Researcher: Here are the two sequences.
Target, a BolA-like protein from Triparma: MENEEDLRQRITSSLTEALNGTPDHLEIQIEGSCTDGEAKVTMLVVSSSFNSLKRLDRHKLVNAAMKGYLDDGGEIHALTLKLQTPEQYNK
Starting binder, a 65-residue minibinder: NSNFSASSAAAAALEDLEDALEILKNQNPKAYRKIRERIRGRTLTEREARQILELVLDILENDAQ

Predicted starting complex, target first:
Amino acid sequence: MENEEDLRQRITSSLTEALNGTPDHLEIQIEGSCTDGEAKVTMLVVSSSFNSLKRLDRHKLVNAAMKGYLDDGGEIHALTLKLQTPEQYNK
Amino acid sequence: NSNFSASSAAAAALEDLEDALEILKNQNPKAYRKIRERIRGRTLTEREARQILELVLDILENDAQ
């Protein structure tokens, strides 16, 4: 499975599980090839689940959820994350 | 049991910084090395450790240039 839409769906499911709910807003930008493990992914993740988390803990949570995509044999070479509460996003 | 509260706060800040640096090492090794060089040989105060932590988190969030 090499299409970009499949990767988006899998990432969305992984984040939904990690956040215990669908993100309030999610943007995923994918550059490069998913088939060669060379994809560069930039994400904006907005979730009320971040309300109780410091910035560092947000990164820890999301990085743990994304580990399978980043580790050996994964599709993603580089990951950039913006992790916001709905309040931060709506400013 | 012998440590002061101020020493404990600085230790907590350094632990948080190390956690952030571990994430940075995996996602942006070049930036990681630059940060390590900047702090090499320095004893960081709590304030300095927290300032560097914020810098690391900013890099993780804005390195999509």
């Amino acid at each position: 499975m090499e299409n970009e839409e499949d990767l988006r769906q899998r990432i969305t499911s992984s984040l939904t599980e990690a956040l215990n709910g669908t993100p309030d807003h999610l943007e995923i930008q994918i550059e490069g090839s998913c088939t060669d493990g060379e994809a560069k992914v930039t994400m904006l993740v907005v979730s009320s689940s971040f309300n109780s988390l410091k910035r560092l803990d947000r990164h820890k949570l999301v990085n743990a959820a994304m580990k399978g995509y980043l580790d050996d044999g994964g599709e993603i070479h580089a990951l950039t994350l913006k992790l916001q509460t709905p309040e931060q996003y709506n400013k | 049991n012998s440590n002061f509260s101020a020493s404990s706060a600085a230790a907590a800040a350094l632990e948080d910084l190390e956690d952030a640096l571990e994430i940075l090492k995996n996602q942006n090794p070049k930036a990681y090395r630059k940060i390590r060089e900047r702090i090499r040989g320095r004893t960081l105060t709590e304030r300095e450790a927290r300032q560097i932590l914020e810098l690391v988190l900013d890099i993780l969030e804005n390195d999509a240039q």
Which part of the target does the binder address?

Modeller: Helix residues R55, L56, H59, K60 and N63 of the target, plus its strand residues L79, T80 and L81. The site mixes positive charge at R55 and K60 with greasy L56, L79 and L81. The binder meets it with helix 1 (D16, D19, I23, Q27) and helix 3 (E54, L57, D58, L60, E61), and A64 in the loop after helix 3 packs on T80. Every structure here, and every call on whether a change raises, lowers or preserves binding, is computed, not measured.

Researcher: Start with E54->K/L57->Q, both in helix 3. E54 forms a salt bridge with the target's R55, and L57 packs on R55, L56 and H59. What happens?

Modeller: This mutant is predicted to bind far more weakly than the starting design, which stays the running best. The model finds no placement it trusts, so there are no new contacts to read. Probably K54 repels R55 where E54 attracted it, and polar Q57 suits L56 less well than leucine.

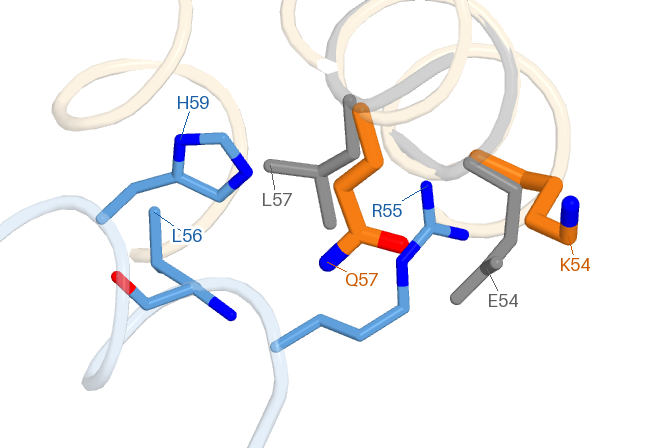
Close-up of E54->K/L57->Q laid onto the earlier design's pose, with old side chains gray, new ones orange and target residues R55, L56 and H59 blue. Each close-up shows one of several predicted models, with close polar atoms joined by dashes; only those that persist from model to model count as bonds in the text.

Researcher: Next, Q27->V/L57->Y. Q27, in helix 1, hydrogen-bonds to the target's N63 and packs on L79; L57 still covers R55, L56 and H59.

Modeller: This mutant is predicted to boost binding, and both mutations carry forward in the new running best. V27 gives up the N63 hydrogen bond but packs on the target's L70 and L79, while Y57 keeps all three of L57's partners. A greasy V27 likely suits those two leucines, though the mutations are not tested apart.

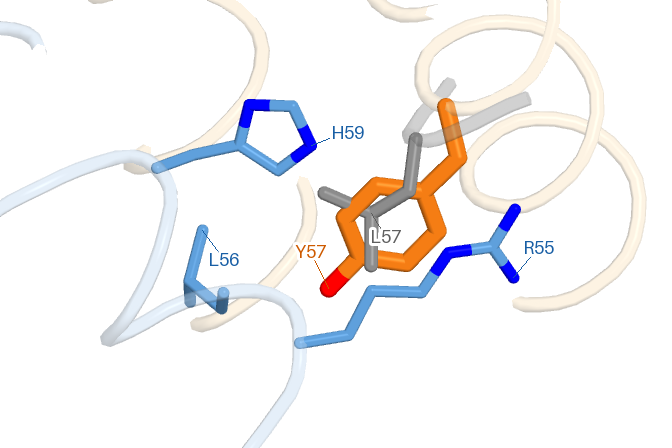
Close-up of L57->Y with target residues R55, L56 and H59.

Researcher: Now I23->V/L60->V. I23, in helix 1, packs on the target's H59 and K60. L60, in helix 3, packs on H59 and pairs backbone to backbone with L81.

Modeller: By the model, it is much less likely to bind than the running best, which stands. V60 keeps L60's contacts, but V23 reaches only H59 and loses K60. The smaller side chains may fill the site less well, although so modest a change in contacts hardly accounts for so large a drop.

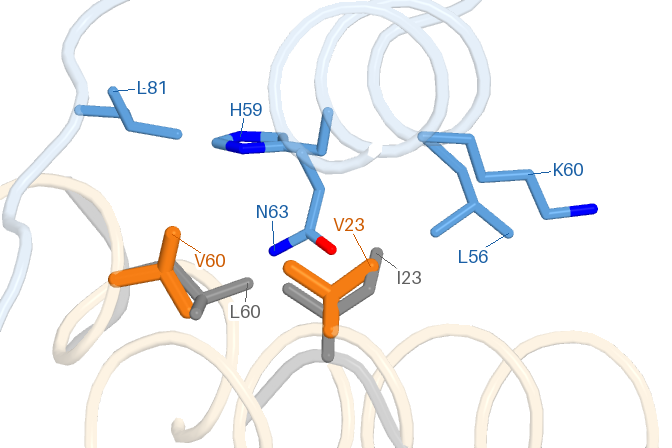
Close-up of I23->V/L60->V with target residues L56, H59, K60, N63 and L81.

Researcher: And Y57->W/A64->L? Y57 packs on the target's R55, L56 and H59; A64 only grazes K40, T42 and T80.

Modeller: This one is expected to be a much weaker binder, and the running best is unchanged. W57 holds the same three residues, but L64 finds no lasting partner. Elsewhere, D16 loses L56, E54 loses its salt bridge with R55 and L60 loses H59. The added bulk may cost those contacts, but which mutation is responsible stays open.

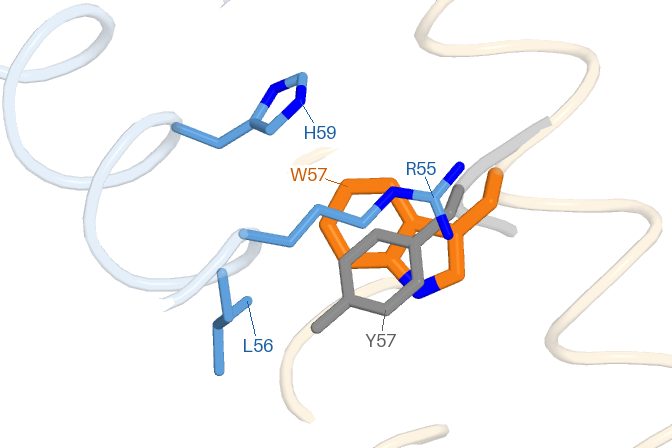
Close-up of Y57->W with target residues R55, L56 and H59.

Researcher: Take I23->L/E61->A/D63->N. I23 packs on the target's H59 and K60. E61, in helix 3, forms a salt bridge with R55, hydrogen-bonds to H59 and packs on H59 and L81, and its backbone bonds to K82. D63's backbone, in the loop, bonds to T80.

Modeller: The mutant is predicted to diminish binding greatly, so the running best remains. No reliable pose emerges. A likely contributor is A61, which has no charge to offer R55.

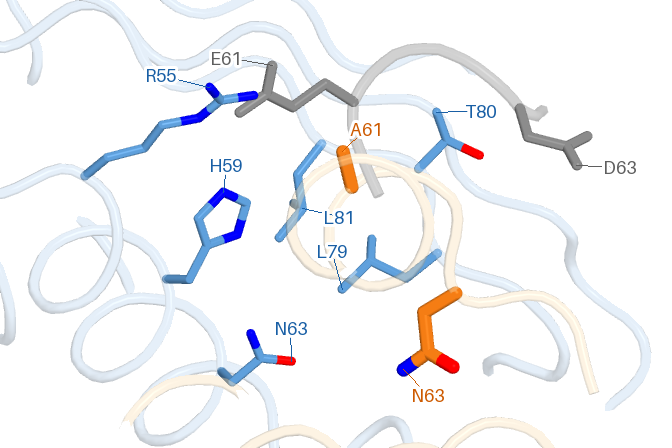
Close-up of E61->A/D63->N with target residues R55, H59, N63, L79, T80 and L81.

Researcher: What about V27->P/L60->N? V27 packs on the target's L70 and L79, and L60 on H59, with its backbone paired to L81.

Modeller: Affinity is expected to fall sharply, and neither mutation is kept. The model cannot place this binder with confidence. Proline tends to disrupt helices, and polar N60 is a poor stand-in for a greasy leucine; either could contribute.

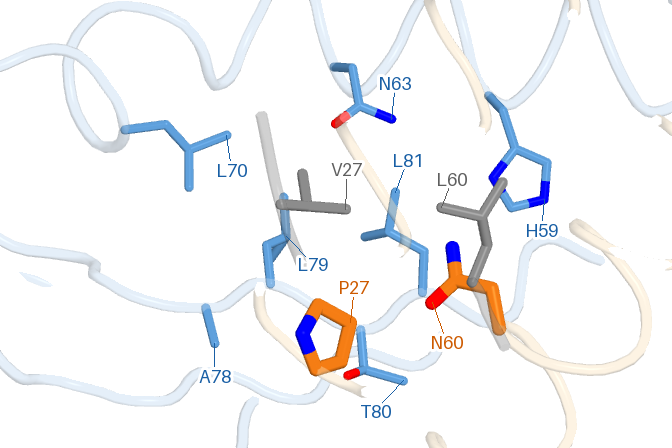
Close-up of V27->P/L60->N with target residues H59, N63, L70, A78, L79, T80 and L81.

Researcher: Then I23->M/Q65->N. I23 packs on the target's H59 and K60, while Q65, at the end of the chain, has only slight contact with K40.

Modeller: It is predicted to bind much more weakly than the running best, which holds. The binding pose is uncertain, and methionine is greasy like isoleucine, so the contacts offer no clear reason.

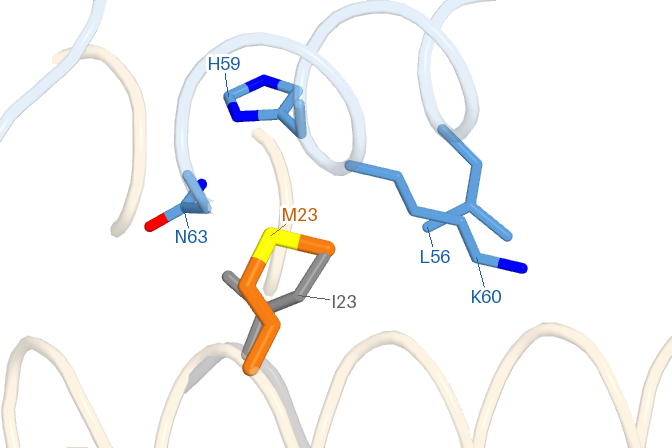
Close-up of I23->M, from the mutant I23->M/Q65->N, with target residues L56, H59, K60 and N63.

Researcher: The same I23->M, now with D58->N? D58, in helix 3, sits near the target's R55 with little contact.

Modeller: Again the mutant is far less likely to bind, by the model, and the running best stays. No dependable pose is found. N58 lacks the negative charge that D58 holds near R55, which may matter, but I23->M is present in both of these mutants and cannot be separated from its partners.

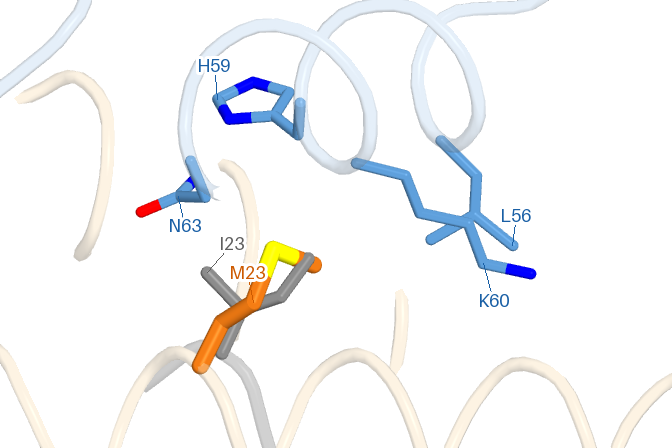
Close-up of I23->M, from the mutant I23->M/D58->N, with target residues L56, H59, K60 and N63.

Researcher: Y57->D/A64->D puts two acids in. Y57 packs on the target's R55, L56 and H59; A64 lies near K40, T42 and T80.

Modeller: This mutant is expected to be a far weaker binder, so Y57 and A64 stay. Its pose is not trustworthy. D57 could in principle attract R55, but a small charged side chain is a poor match for L56, which probably counts against it.

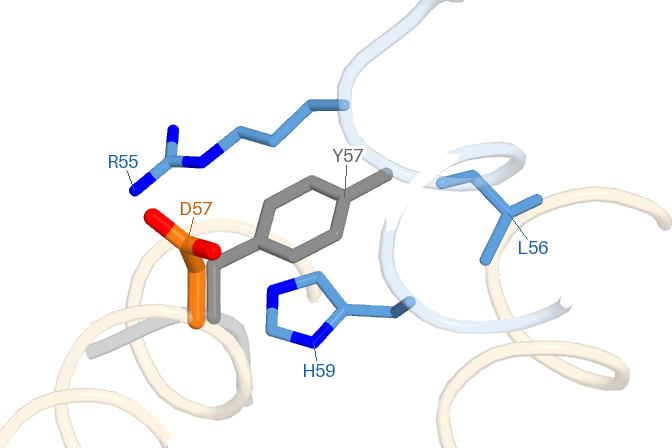
Close-up of Y57->D laid onto the earlier design's pose, with target residues R55, L56 and H59.

Researcher: Consider E54->W/N62->Y. E54 has its salt bridge with the target's R55, and N62, late in helix 3, hydrogen-bonds to K82.

Modeller: Binding is predicted to drop steeply, and the running best is kept. The model settles on no firm arrangement. W54 cannot replace the negative charge facing R55, a plausible part of the loss.

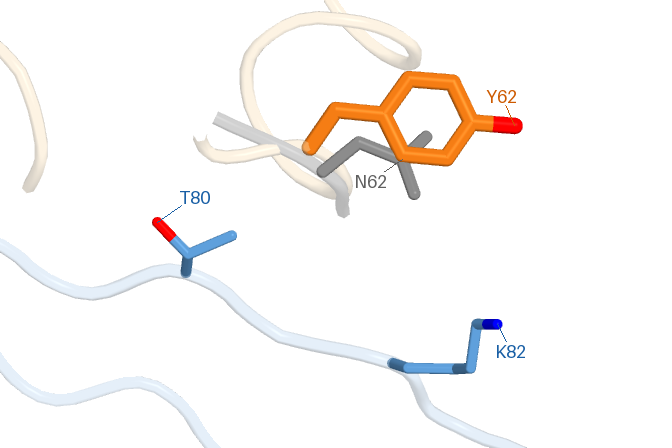
Close-up of N62->Y with target residues T80 and K82.

Researcher: I23->L/E61->P next. I23 packs on the target's H59 and K60; E61 engages R55, H59 and L81 by side chain and K82 by backbone.

Modeller: It is predicted to reduce affinity severely, leaving the running best in place. There is no well-defined pose. Proline removes the charge opposite R55 and is a poor fit within a helix, so P61 is a likely contributor.

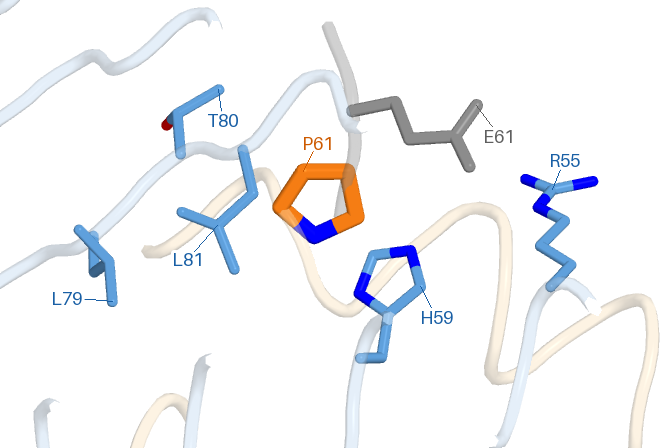
Close-up of E61->P with target residues R55, H59, L79, T80 and L81.

Researcher: Now three together, A20->M/N62->Y/A64->Y. A20, in helix 1, just reaches the target's L56; N62 hydrogen-bonds to K82; A64 lies near K40, T42 and T80.

Modeller: The mutant is expected to bind far more weakly, and none of the three is adopted. Yet M20 packs on L56 and H59, and Y62 on T42, L44, T80 and K82. Y64 makes no steady contact, D19 loses L56 and E61 loses L81. These contacts don't explain the size of the drop; extra contact alone evidently doesn't secure a good prediction.

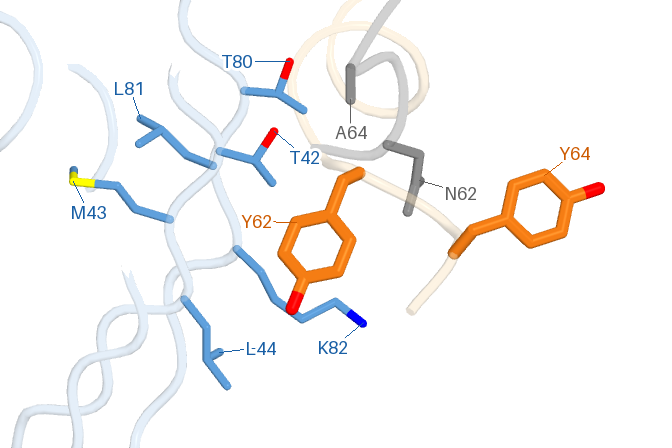
Close-up of N62->Y/A64->Y with target residues T42, M43, L44, T80, L81 and K82.

Researcher: D16->Q/Q65->R? D16, in helix 1, packs on the target's L56, and Q65 is close to K40.

Modeller: By the model this is a much poorer binder, and the running best persists. Q16 still packs on L56, but R65 brings a positive charge close to K40, also positive. That repulsion probably hurts, though it may not be the whole story.

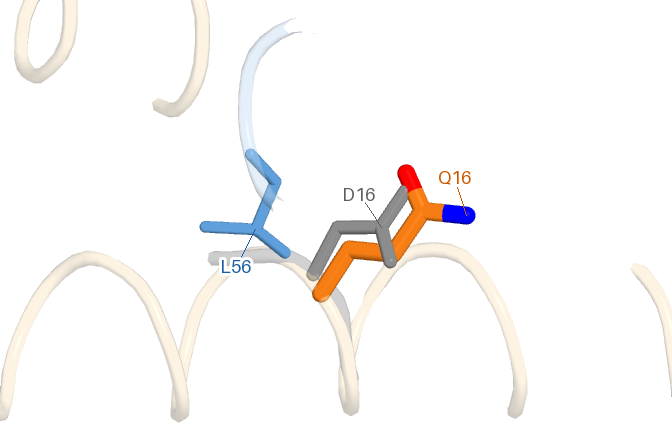
Close-up of D16->Q with target residue L56.

Researcher: Try N26->K/R50->K/Y57->L. N26, in helix 1, makes slight contact with the target's L70; R50, in helix 3, has no steady partner; Y57 packs on R55, L56 and H59.

Modeller: This mutant is predicted to bind more tightly, and it becomes the running best with all three mutations. K26 packs on L70 and forms a salt bridge with D71. L57 keeps Y57's three partners, D58 regains its salt bridge with R55, and D19 loses L56. K50 still touches nothing. The new opposite-charge pair at D71 likely helps, but no mutant isolates it.

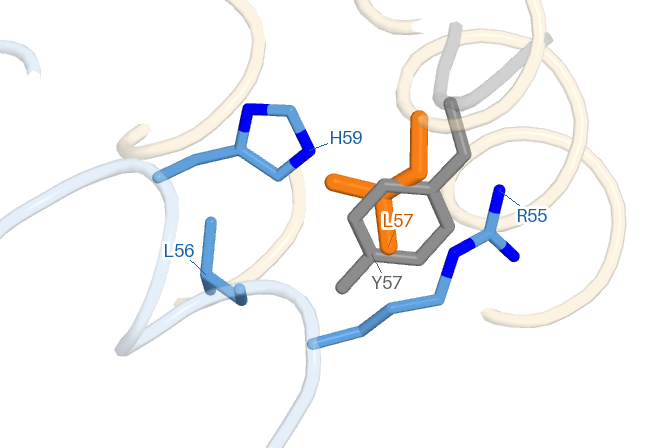
Close-up of Y57->L with target residues R55, L56 and H59.

Researcher: From there, A20->V/E61->R/D63->L. A20 and D63 only skim the target's L56 and T80; E61 has its salt bridge with R55 and contacts with H59 and L81.

Modeller: It is predicted to weaken binding greatly, so the running best stands. No pose earns confidence. R61 places positive charge where E61 met positive R55, a likely source of repulsion.

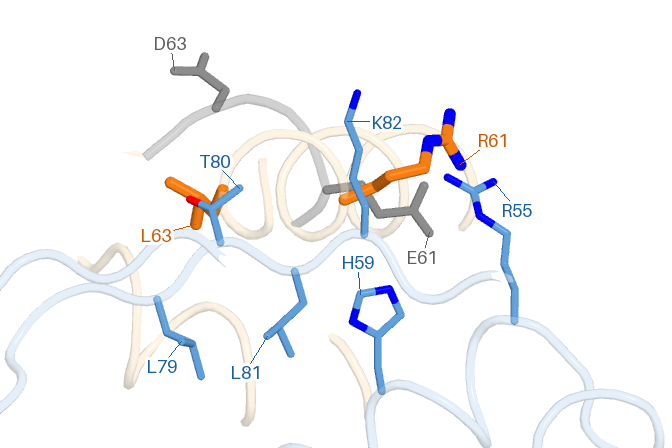
Close-up of E61->R/D63->L laid onto the earlier design's pose, with target residues R55, H59, L79, T80, L81 and K82.

Researcher: And greasy replacements, A20->L/E61->I/A64->L? A20 is near the target's L56, E61 holds R55, H59 and L81, and A64 packs on T80.

Modeller: The model expects a far weaker binder, and all three are dropped. The pose is again unresolved. I61 is greasy but has no charge for R55, which probably matters more than any gain near L81.

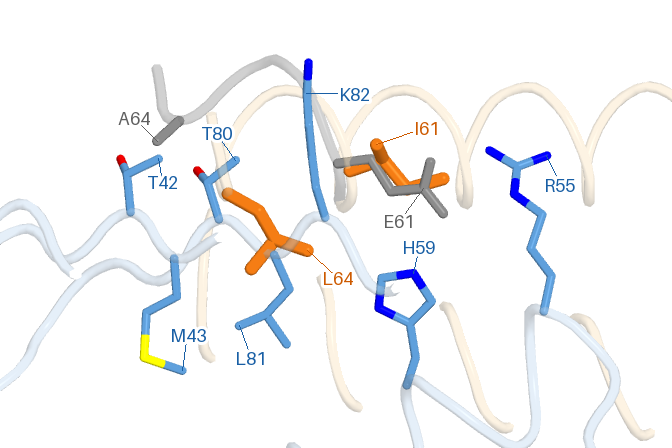
Close-up of E61->I/A64->L laid onto the earlier design's pose, with target residues T42, M43, R55, H59, T80, L81 and K82.

Researcher: D19->W/E61->A: D19, in helix 1, packs on the target's K60 and forms a salt bridge with it; E61 does the same kind of job at R55.

Modeller: Affinity is predicted to drop heavily, with no change to the running best. W19 packs on L56, H59, K60 and N63, but A61 only brushes L81. The whole binder shifts: D16 now pairs with K60, while I23 loses H59 and K60, and K26 loses L70. Removing two acids from a positively charged site is the likely problem.

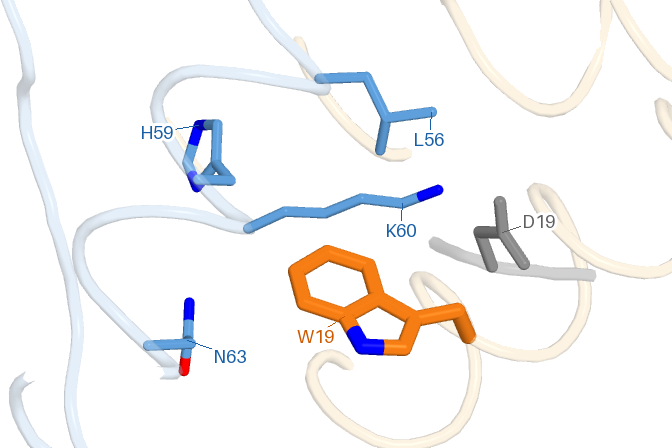
Close-up of D19->W with target residues L56, H59, K60 and N63.

Researcher: D19->L/E54->I/E61->L replaces three acids. D19 pairs with the target's K60, and E54 and E61 both pair with R55.

Modeller: It is much less likely to bind, by the model, than the running best, which remains. No convincing pose appears. Three salt bridges lose their acidic half at once, a probable cause, though the share of each is unknown.

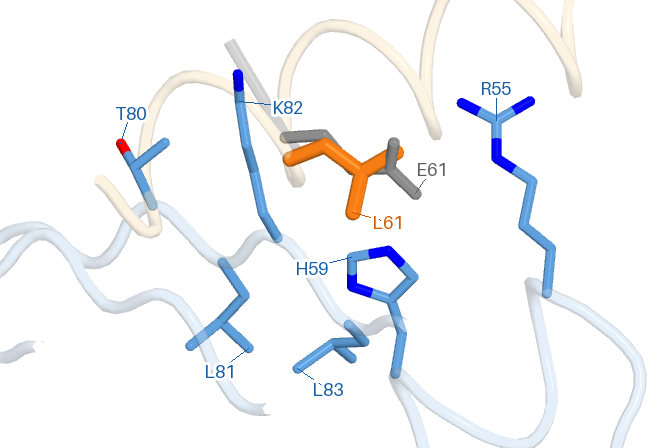
Close-up of E61->L laid onto the earlier design's pose, with target residues R55, H59, T80, L81, K82 and L83.

Researcher: Last, I23->R/V27->L/A64->V. I23 packs on the target's H59, K60 and N63; V27 packs on L70 and L79 and pairs by backbone with L79; A64 packs on T80.

Modeller: This mutant is expected to be a far weaker binder, so the running best is final. R23 packs only on K60, L27 hardly meets L79 and V64 has no steady partner. K26 loses L70 and D71, and L60 loses H59. R23 probably repels K60, since both are positive.

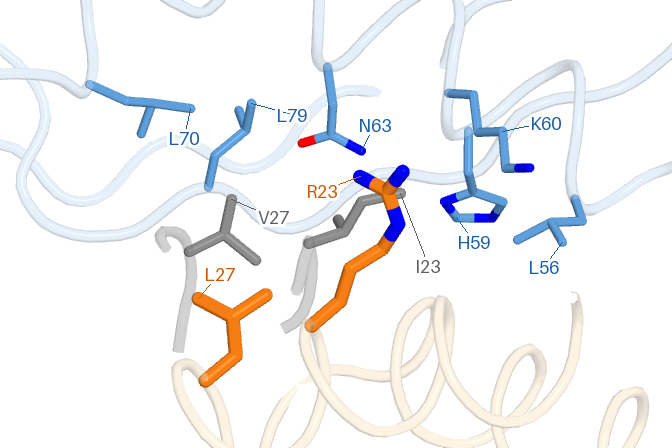
Close-up of I23->R/V27->L with target residues L56, H59, K60, N63, L70 and L79.

Researcher: Which design is the overall best?

Modeller: The N26->K/R50->K/Y57->L mutant, which also carries Q27->V. Position 57 is back to its original leucine, so it differs from the start at 26, 27 and 50, and it is predicted to bind far more tightly than the start.
Final binder: NSNFSASSAAAAALEDLEDALEILKKVNPKAYRKIRERIRGRTLTEREAKQILELVLDILENDAQ

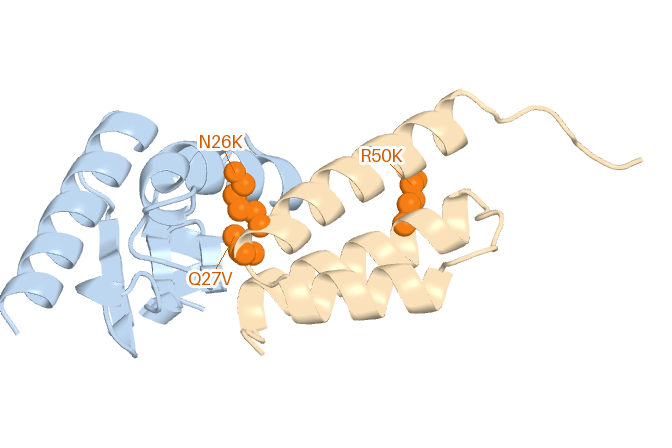
The whole final complex, with the target pale blue, the binder pale orange and the side chains that differ from the start shown as orange spheres.

Researcher: So what does this target want from a binder?

Modeller: The predictions favor acids facing its positive patch: D19 toward K60, and E54 and E61 toward R55, with D58 adding to the R55 side. Every mutant that removes one of these acids is predicted to do much worse, always alongside other mutations.

They also favor greasy side chains between the charges. I23 covers H59, K60 and N63, and V, L, M and R there all appear in much weaker predicted binders. L60 serves H59 and L81; V and N fare no better. Position 57 accepts leucine or tyrosine over R55, L56 and H59, whereas mutants with Q, W or D fall far behind.

At the far end of helix 1, V27 against L70 and L79, and K26 beside D71, belong to the improved designs, but their separate shares are unknown. K50 touches nothing, so its role is unclear.

What to avoid, by the predictions: positive charge facing R55, K60 or K40, proline within the helices, and bulk at A20 or A64, where every larger side chain tried sits in a much weaker predicted binder. Those last cases always involve other mutations, so treat them as cautions, not rules.